Designing a minibinder for ribosomal protein L7ae

The target is 50S ribosomal protein L7ae from Eubacteriales.

Target sequence: MNNAKWLSMLGLARRAGKLAMGHDLALQSVRDGKAQLVLTARNASPRLVREFETAGQKRAKAPRMRALPCTIDEIHFALGYRAGVLTVEDAGFAARIEELLQQEEKEWS

Starting binder sequence: MTNKEVAEDIVENMKDDFEDEGDKKMAEKLIRQIAEGAADFDPKKIAKDPELIKKMREIKKKLKNPDAKILIRAYLENVEKEAKQ

Predicted structure:
């Protein structure tokens, strides 16, 4: 399987207008309380990851964060935008994507 | 899977959600057009068409497929936000 279903669901979230891609838009998404799930590329810098952890913790309810099993280049190939961080701005998409990512993690173990 | 392939998978898995063939065809069109990012389905354009919004709400109510429900609900939320300005 070249594309996992969670990656395809991210593409659909983008088409539904519920995906913020890249540092500036994703950070604004978190600060505005729109982000339901923060996703970081496998090769995102530790500084980037800590920045979003800190921004999320300033919220009364922090969005969940997960590392993707794909690199920035793989995100670019799949979604058409080179991004080390994404936010999902819809609770339904966020829950579904997180579910699918957990299923893939079990397959790795 | 490409967005088109995911859309076709959703369409196949929701074929029994509708009794009315017209509703089924409309739902299939919505899923495909939204997934492909069609310009005619930009939320700003759809927000100006209250009859189409009403029809989309009726379709949403009838959907049973969970991925289709997520997609259509999220899309309509943006359309309704645009309609409010």
């Amino acid at each position: 399987m070249n594309n996992a279903k969670w990656l395809s669901m991210l593409g659909l979230a983008r088409r539904a207008g519920k995906l913020a891609m890249g540092h500036d838009l994703a950070l604004q998404s978190v600060r505005d309380g729109k982000a339901q799930l923060v996703l970081t590329a496998r090769n995102a810098s530790p500084r980037l990851v800590r920045e979003f952890e800190t921004a999320g913790q300033k919220r009364a309810k922090a969005p969940r964060m997960r590392a993707l099993p794909c690199t920035i280049d793989e995100i670019h190939f799949a979604l058409g935008y080179r991004a080390g961080v994404l936010t999902v701005e819809d609770a339904g998409f966020a829950a579904r994507i997180e579910e699918l990512l957990q299923q893939e993690e079990k397959e790795w173990s | 899977m490409t967005n088109k392939e995911v859309a076709e998978d959703i369409v196949e898995n929701m074929k029994d959600d509708f009794e009315d063939e017209g509703d089924k065809k409309m739902a299939e069109k919505l899923i495909r057009q939204i997934a492909e990012g069609a310009a005619d389905f930009d939320p700003k354009k759809i927000a100006k068409d209250p009859e189409l919004i009403k029809k989309m709400r009726e379709i949403k109510k009838k959907l049973k497929n969970p991925d289709a429900k997520i997609l259509i609900r999220a899309y309509l939320e943006n359309v309704e936000k645009e309609a409010k300005q």

Every structure and every conclusion about binding here comes from computational prediction rather than measurement.

Would the Ala35→Leu + Glu77→Ala design be a stronger or a weaker candidate than its parent, the starting binder? Much weaker, the prediction suggests. In the parent, Ala35 in helix 2 grazes the target's Leu12 and Arg15, while Glu77 in helix 5 forms a salt bridge with target Lys18, close to the like-charged Asp90. The new design has no reliable bound position. Crowding by leucine or loss of the salt bridge could be responsible, and neither replacement is kept.

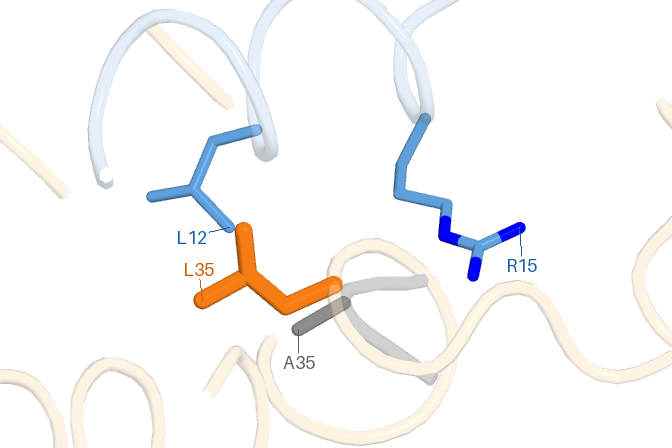
Ala35→Leu beside target Leu12 and Arg15, laid onto the parent's pose, with the old side chain gray, the new one orange and target residues blue. In every panel, a dashed line is a polar contact in that particular model; only those that persist from model to model count as bonds in the text.

Should Asn3→Phe be avoided? Not necessarily, since it is predicted to be about neutral. Asn3, in the binder's first helix, lightly touches target Ser8, Gly11, Leu12 and Arg15. The phenylalanine ring rests against Ser8 and Arg15, but the backbone of binder Met1 loses its hydrogen bond to the target's own Asn3. Gain and loss may cancel, and the parent stays.

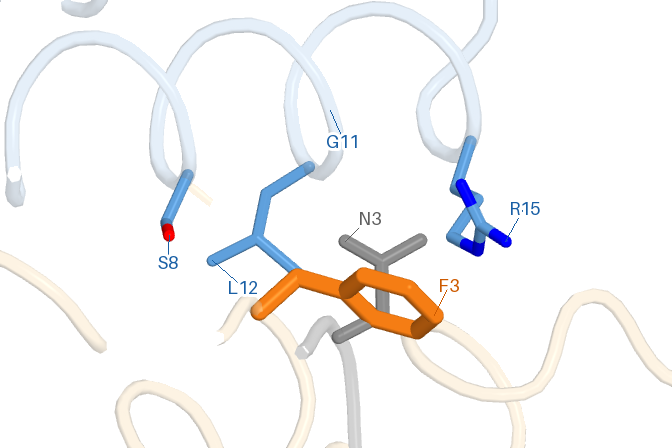
Asn3→Phe with target Ser8, Gly11, Leu12 and Arg15.

Is there any binding benefit from Leu71→Asn? None; it is a predicted liability. Both side chains lie against target Phe93 from helix 5, but a polar amide is probably a poorer partner for an aromatic ring than leucine is. Although binder Met1 picks up target Lys5, Val6 slips off target Leu12, and both Ala74 and Asn78 lose their contacts with target Lys18. Leucine is retained.

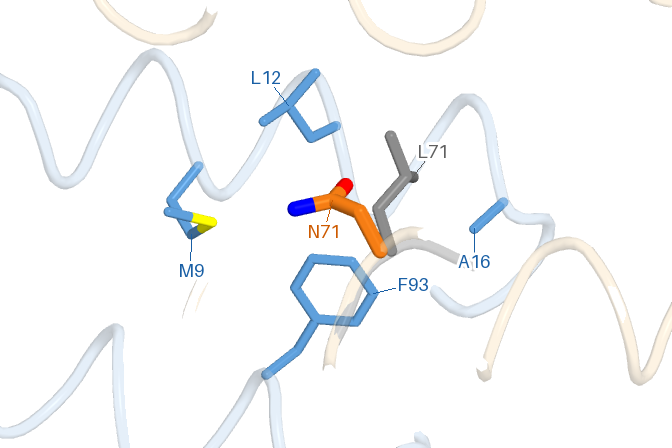
Leu71→Asn with target Met9, Leu12, Ala16 and Phe93.

Is the effect of Asn78→Asp on affinity enhancing, neutral or detrimental? Detrimental, by prediction. From helix 5, Asn78 hydrogen-bonds to target Lys18 and to the backbone of Ala16 and Gly17. Aspartate only skims Ala16, and binder Leu71 comes away from target Phe93. The likely trouble is that a carboxylate, though similar in shape to the amide, cannot donate a hydrogen bond to backbone carbonyls. The parent is unchanged.

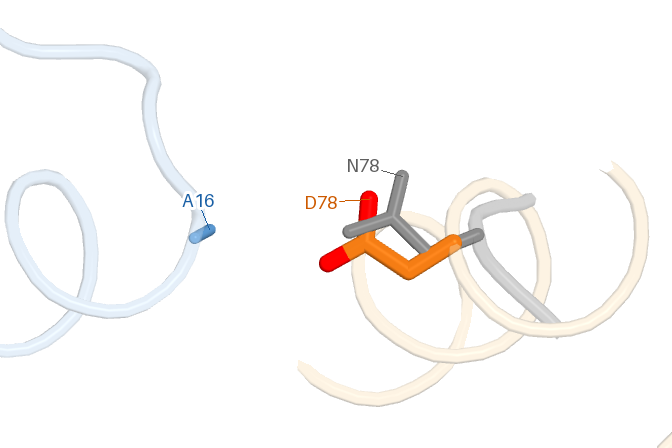
Asn78→Asp near target Ala16, with the old binder laid onto the new pose.

Is the Gly37→Ser design likely to gain or lose affinity? It is expected to lose some. Gly37 sits in a binder loop at the fringe of target Arg15, and serine makes no consistent contact with the target. Binder Lys81 also leaves the like-charged target Lys18, which should do no harm, so the contacts do not explain the decline. The loop may need glycine's backbone freedom, and glycine stays.

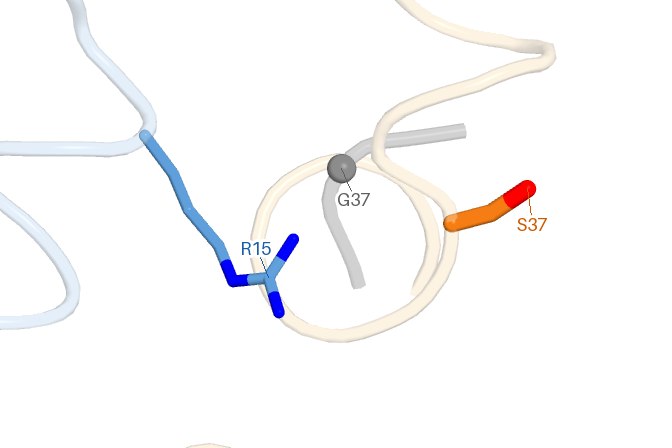
Gly37→Ser near target Arg15.

Would Asn78→His make a stronger or a weaker candidate? Stronger, according to the prediction. The asparagine's hydrogen bonds give way to a ring lying against target Ala16 and Gly17. Binder Leu71 now also reaches target Leu12, and Tyr75 settles on Ala16. These small target residues seem to offer a surface where a flat ring can more than repay the lost bonds. This design becomes the parent.

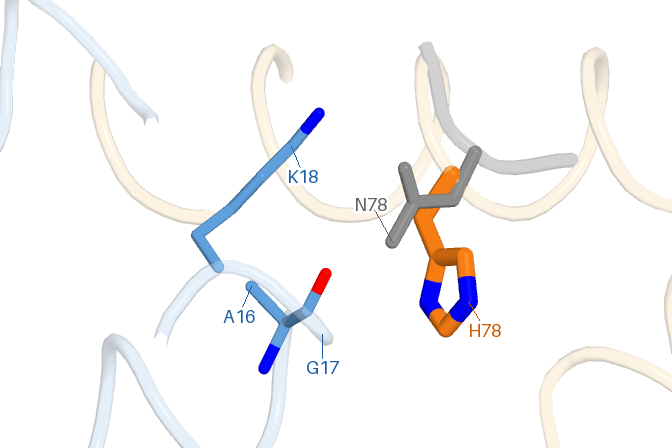
Asn78→His with target Ala16, Gly17 and Lys18.

Should Gly37→Ala + Glu77→Tyr be avoided? Yes, predicted binding drops steeply, and no dependable complex emerges. Alanine restricts the binder loop near target Arg15, while tyrosine removes the charge that pairs with target Lys18. Both heavy losses so far involve replacing Glu77, which hints that its salt bridge matters, but the earlier serine at position 37 was unfavorable by itself. The blame cannot be assigned, and both replacements are dropped.

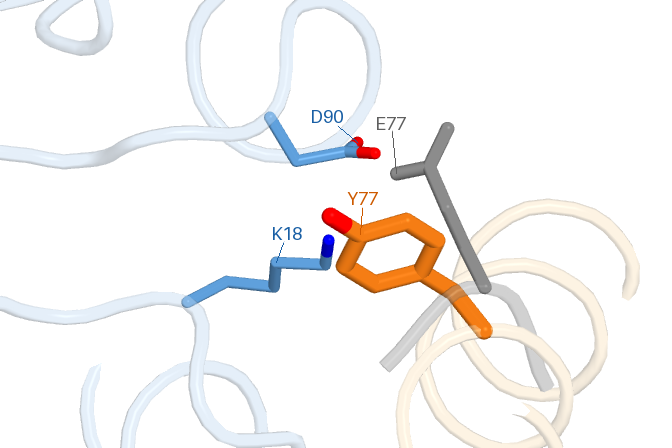
Glu77→Tyr with target Lys18 and Asp90.

Does Ile10→Lys + Ala35→Lys bring any binding benefit? No, the pair is a severe predicted liability. In helix 1, Ile10 just reaches target Leu12, whereas Lys10 brings a positive charge near target Lys5 and Arg96. Lys35 lies on Leu12, but the backbone hydrogen bond that Ala35 makes to target Arg15 in this parent is gone. Binder Val6 also loses target Ser8 and Leu12, and Asp67 loses its salt bridge to target Lys5. Repulsion from an already basic surface is a plausible cause, and the parent stands.

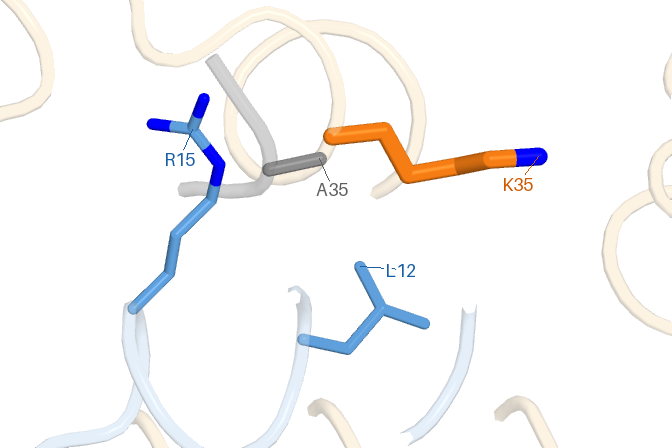
Ala35→Lys with target Leu12 and Arg15.

How should Val6→Ile be classified: enhancing, neutral or detrimental? Enhancing, in the model. From helix 1, valine presses against target Ser8 and Leu12. Isoleucine keeps those contacts and extends to Met9, so its extra carbon appears to fill available hydrophobic space. The design with Ile6 is the new parent.

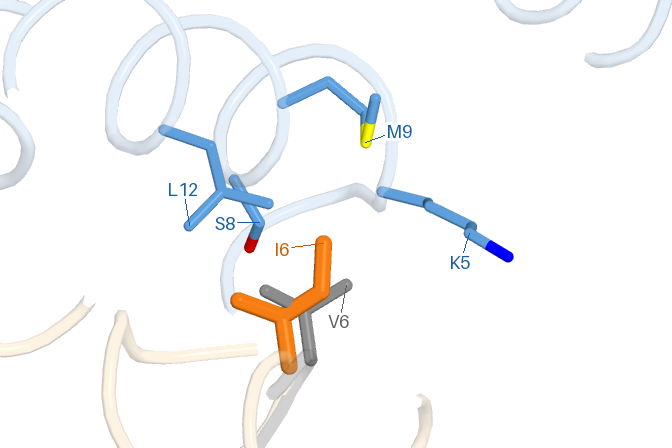
Val6→Ile with target Lys5, Ser8, Met9 and Leu12.

Is Glu36→Gln + His78→Ala likely to gain or lose affinity? A loss is predicted. Binder position 36, in helix 2, has only a glancing contact with target Arg15 as either residue, though glutamine gives up a complementary charge. His78 lies against target Gly17, whereas alanine hardly reaches Ala16. Losing the ring is the more visible change, but this design does not separate the two effects. Neither is carried forward.

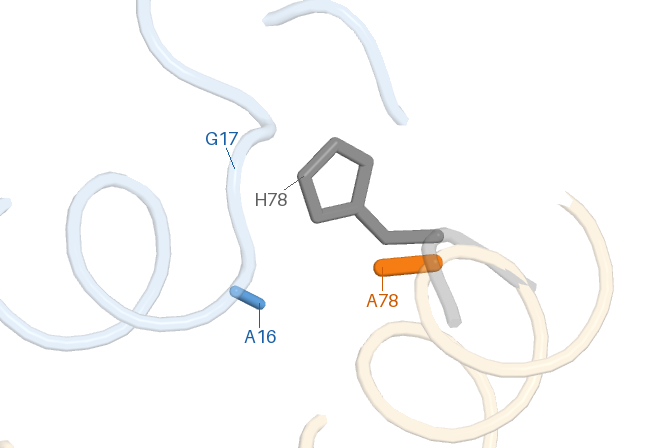
His78→Ala with target Ala16 and Gly17.

Would Ile70→Phe + Ala74→Val be a stronger or a weaker candidate? Far weaker, it seems, with no credible binding pose predicted. In the parent's helix 5, Ile70 fits against target Gly92, Phe93 and Arg96, and Ala74 against Lys18 and Phe93. Both replacements add bulk where the proteins already meet, so either or both may prevent the helix from seating. The parent is kept.

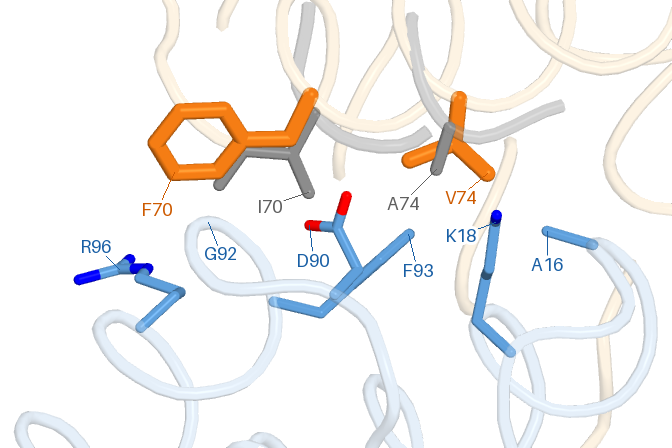
Ile70→Phe + Ala74→Val with target Ala16, Lys18, Asp90, Gly92, Phe93 and Arg96.

Should Ile6→Leu + Ile34→Arg be avoided? As a pair, yes, because modelled binding falls sharply. Leu6 keeps the isoleucine's contacts with target Ser8, Met9 and Leu12 and adds Lys5. In helix 2, Ile34 brushes target Arg15, and Arg34 stays loosely beside it and near Leu12 and Ala16, bringing like charges together. Binder Asn3 gains target Leu12 and the Glu36 backbone bonds to Arg15, but Ala74 lifts off target Lys18 and Phe93. Helix 5 may therefore be displaced, and the pair is discarded.

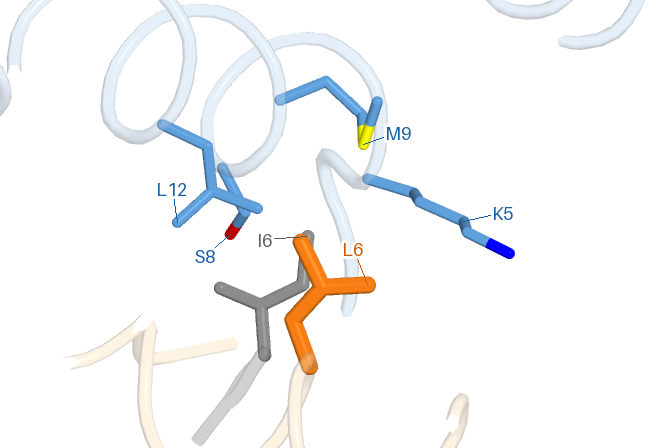
Ile6→Leu with target Lys5, Ser8, Met9 and Leu12.

Is there any binding benefit from Asp9→Asn? None; the predicted cost is large. Asp9, in helix 1, is only marginally in contact with target Lys5, and asparagine has no lasting contact. So small a change in contacts hardly accounts for the result, although the negative charge may attract this basic surface from a distance. Aspartate remains in the parent.

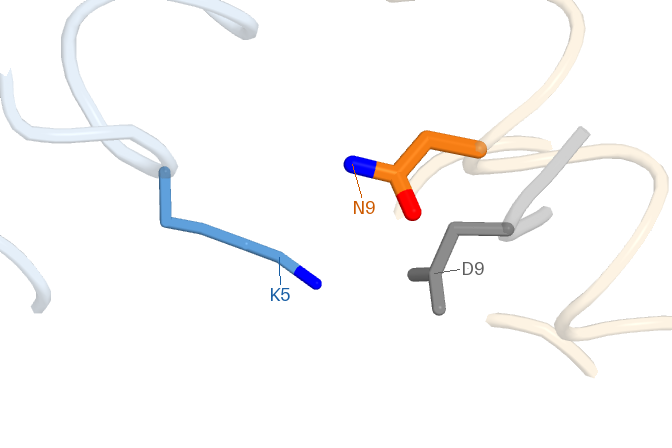
Asp9→Asn near target Lys5.

Is Ala74→Glu enhancing, neutral or detrimental? Strongly detrimental, as computed. Glutamate keeps the alanine's contacts with target Lys18 and Phe93 and adds Ala16, yet it forms no salt bridge with Lys18, and binder Glu77 loses its own. A long, charged side chain probably fits poorly in this close, partly hydrophobic spot. Alanine stays.

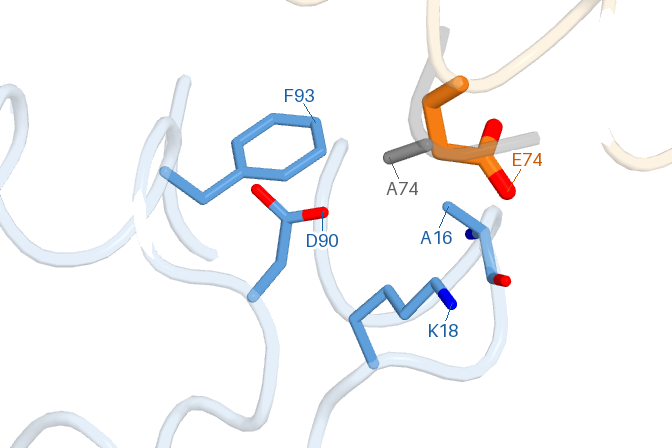
Ala74→Glu with target Ala16, Lys18, Asp90 and Phe93.

Is Thr2→Ser + Ile6→Leu likely to gain or lose affinity? It is predicted to gain. In the binder's opening loop, Thr2 grazes target Ser8, and serine lightly touches target Asn3 too. Leu6 again adds target Lys5 to its contacts with Ser8, Met9 and Leu12. Binder Met1 closes onto Lys5, and binder Asn3 onto target Gly11 and Leu12, suggesting a snugger N-terminus. Neither replacement can claim the gain alone, but Leu6 is evidently tolerated, which points to Arg34 as the earlier pair's problem. Both replacements enter the parent.

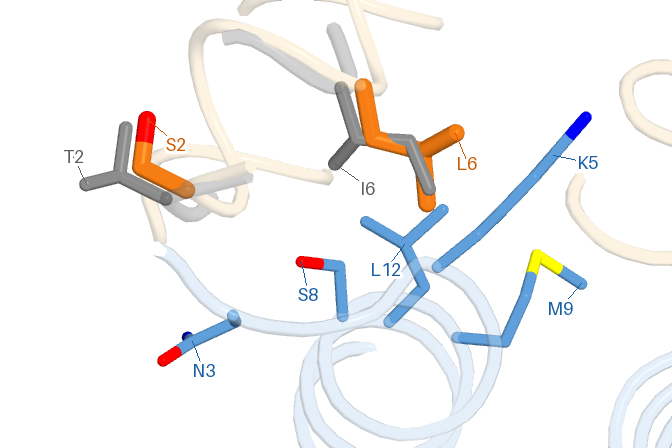
Thr2→Ser + Ile6→Leu with target Asn3, Lys5, Ser8, Met9 and Leu12.

Would Asn3→Glu + Asp9→Glu be a stronger or a weaker candidate? Stronger, the model indicates. Binder Asn3 rests on target Gly11 and Leu12, whereas Glu3 rests on Ser8 and Gly11 and forms salt bridges with Arg14 and Arg15. At position 9, the longer glutamate turns a faint contact with target Lys5 into a salt bridge. Both suit the positive charge facing helix 1, though their separate contributions are unknown, and both are kept.

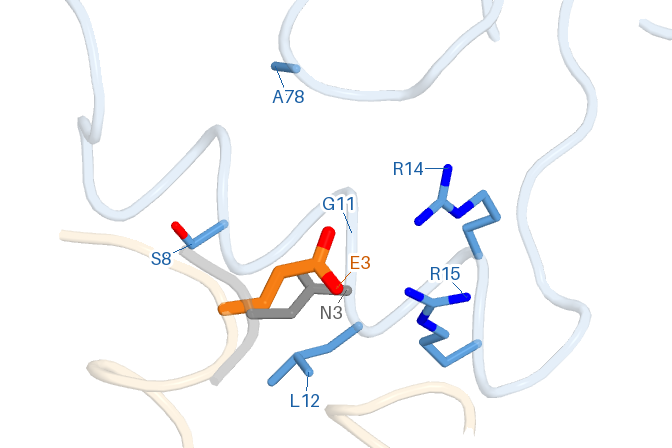
Asn3→Glu with target Ser8, Gly11, Leu12, Arg14, Arg15 and Ala78.

This last design is the best overall. It differs from the start by Thr2→Ser + Asn3→Glu + Val6→Leu + Asp9→Glu + Asn78→His, has a confidently modelled interface, and is predicted to bind far better.

Final binder sequence: MSEKELAEEIVENMKDDFEDEGDKKMAEKLIRQIAEGAADFDPKKIAKDPELIKKMREIKKKLKNPDAKILIRAYLEHVEKEAKQ

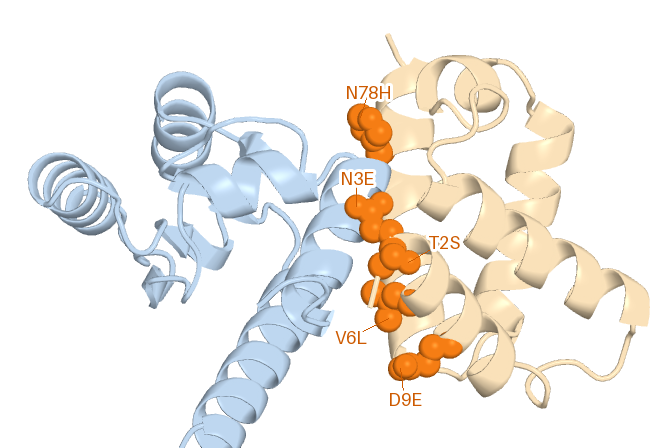
The final complex, with the target pale blue, the binder pale orange and the side chains that differ from the start shown as orange spheres.

The predictions favor a binder that meets this target with helices 1 and 5, combining fitted hydrophobic contacts with acidic side chains. On helix 1, they favor leucine or isoleucine at position 6 against target Met9 and Leu12, flanked by glutamates at 3 and 9 that reach target Arg14, Arg15 and Lys5.

On helix 5, the favored arrangement has Ile70, Leu71 and a small Ala74 around target Phe93, and a histidine ring at 78 over target Ala16 and Gly17. Binder Asp67, Arg73 and Glu77 pair with target Arg96, Asp90 and Lys18 respectively, although none of them is tested alone.

The predictions argue against asparagine at binder position 9 or 71, glutamate at 74, aspartate at 78 and serine in place of Gly37. On the less certain evidence of paired replacements, they also discourage positive charges at 10, 34 and 35, extra bulk at 35, 70 and 74, and removing the acid at 77.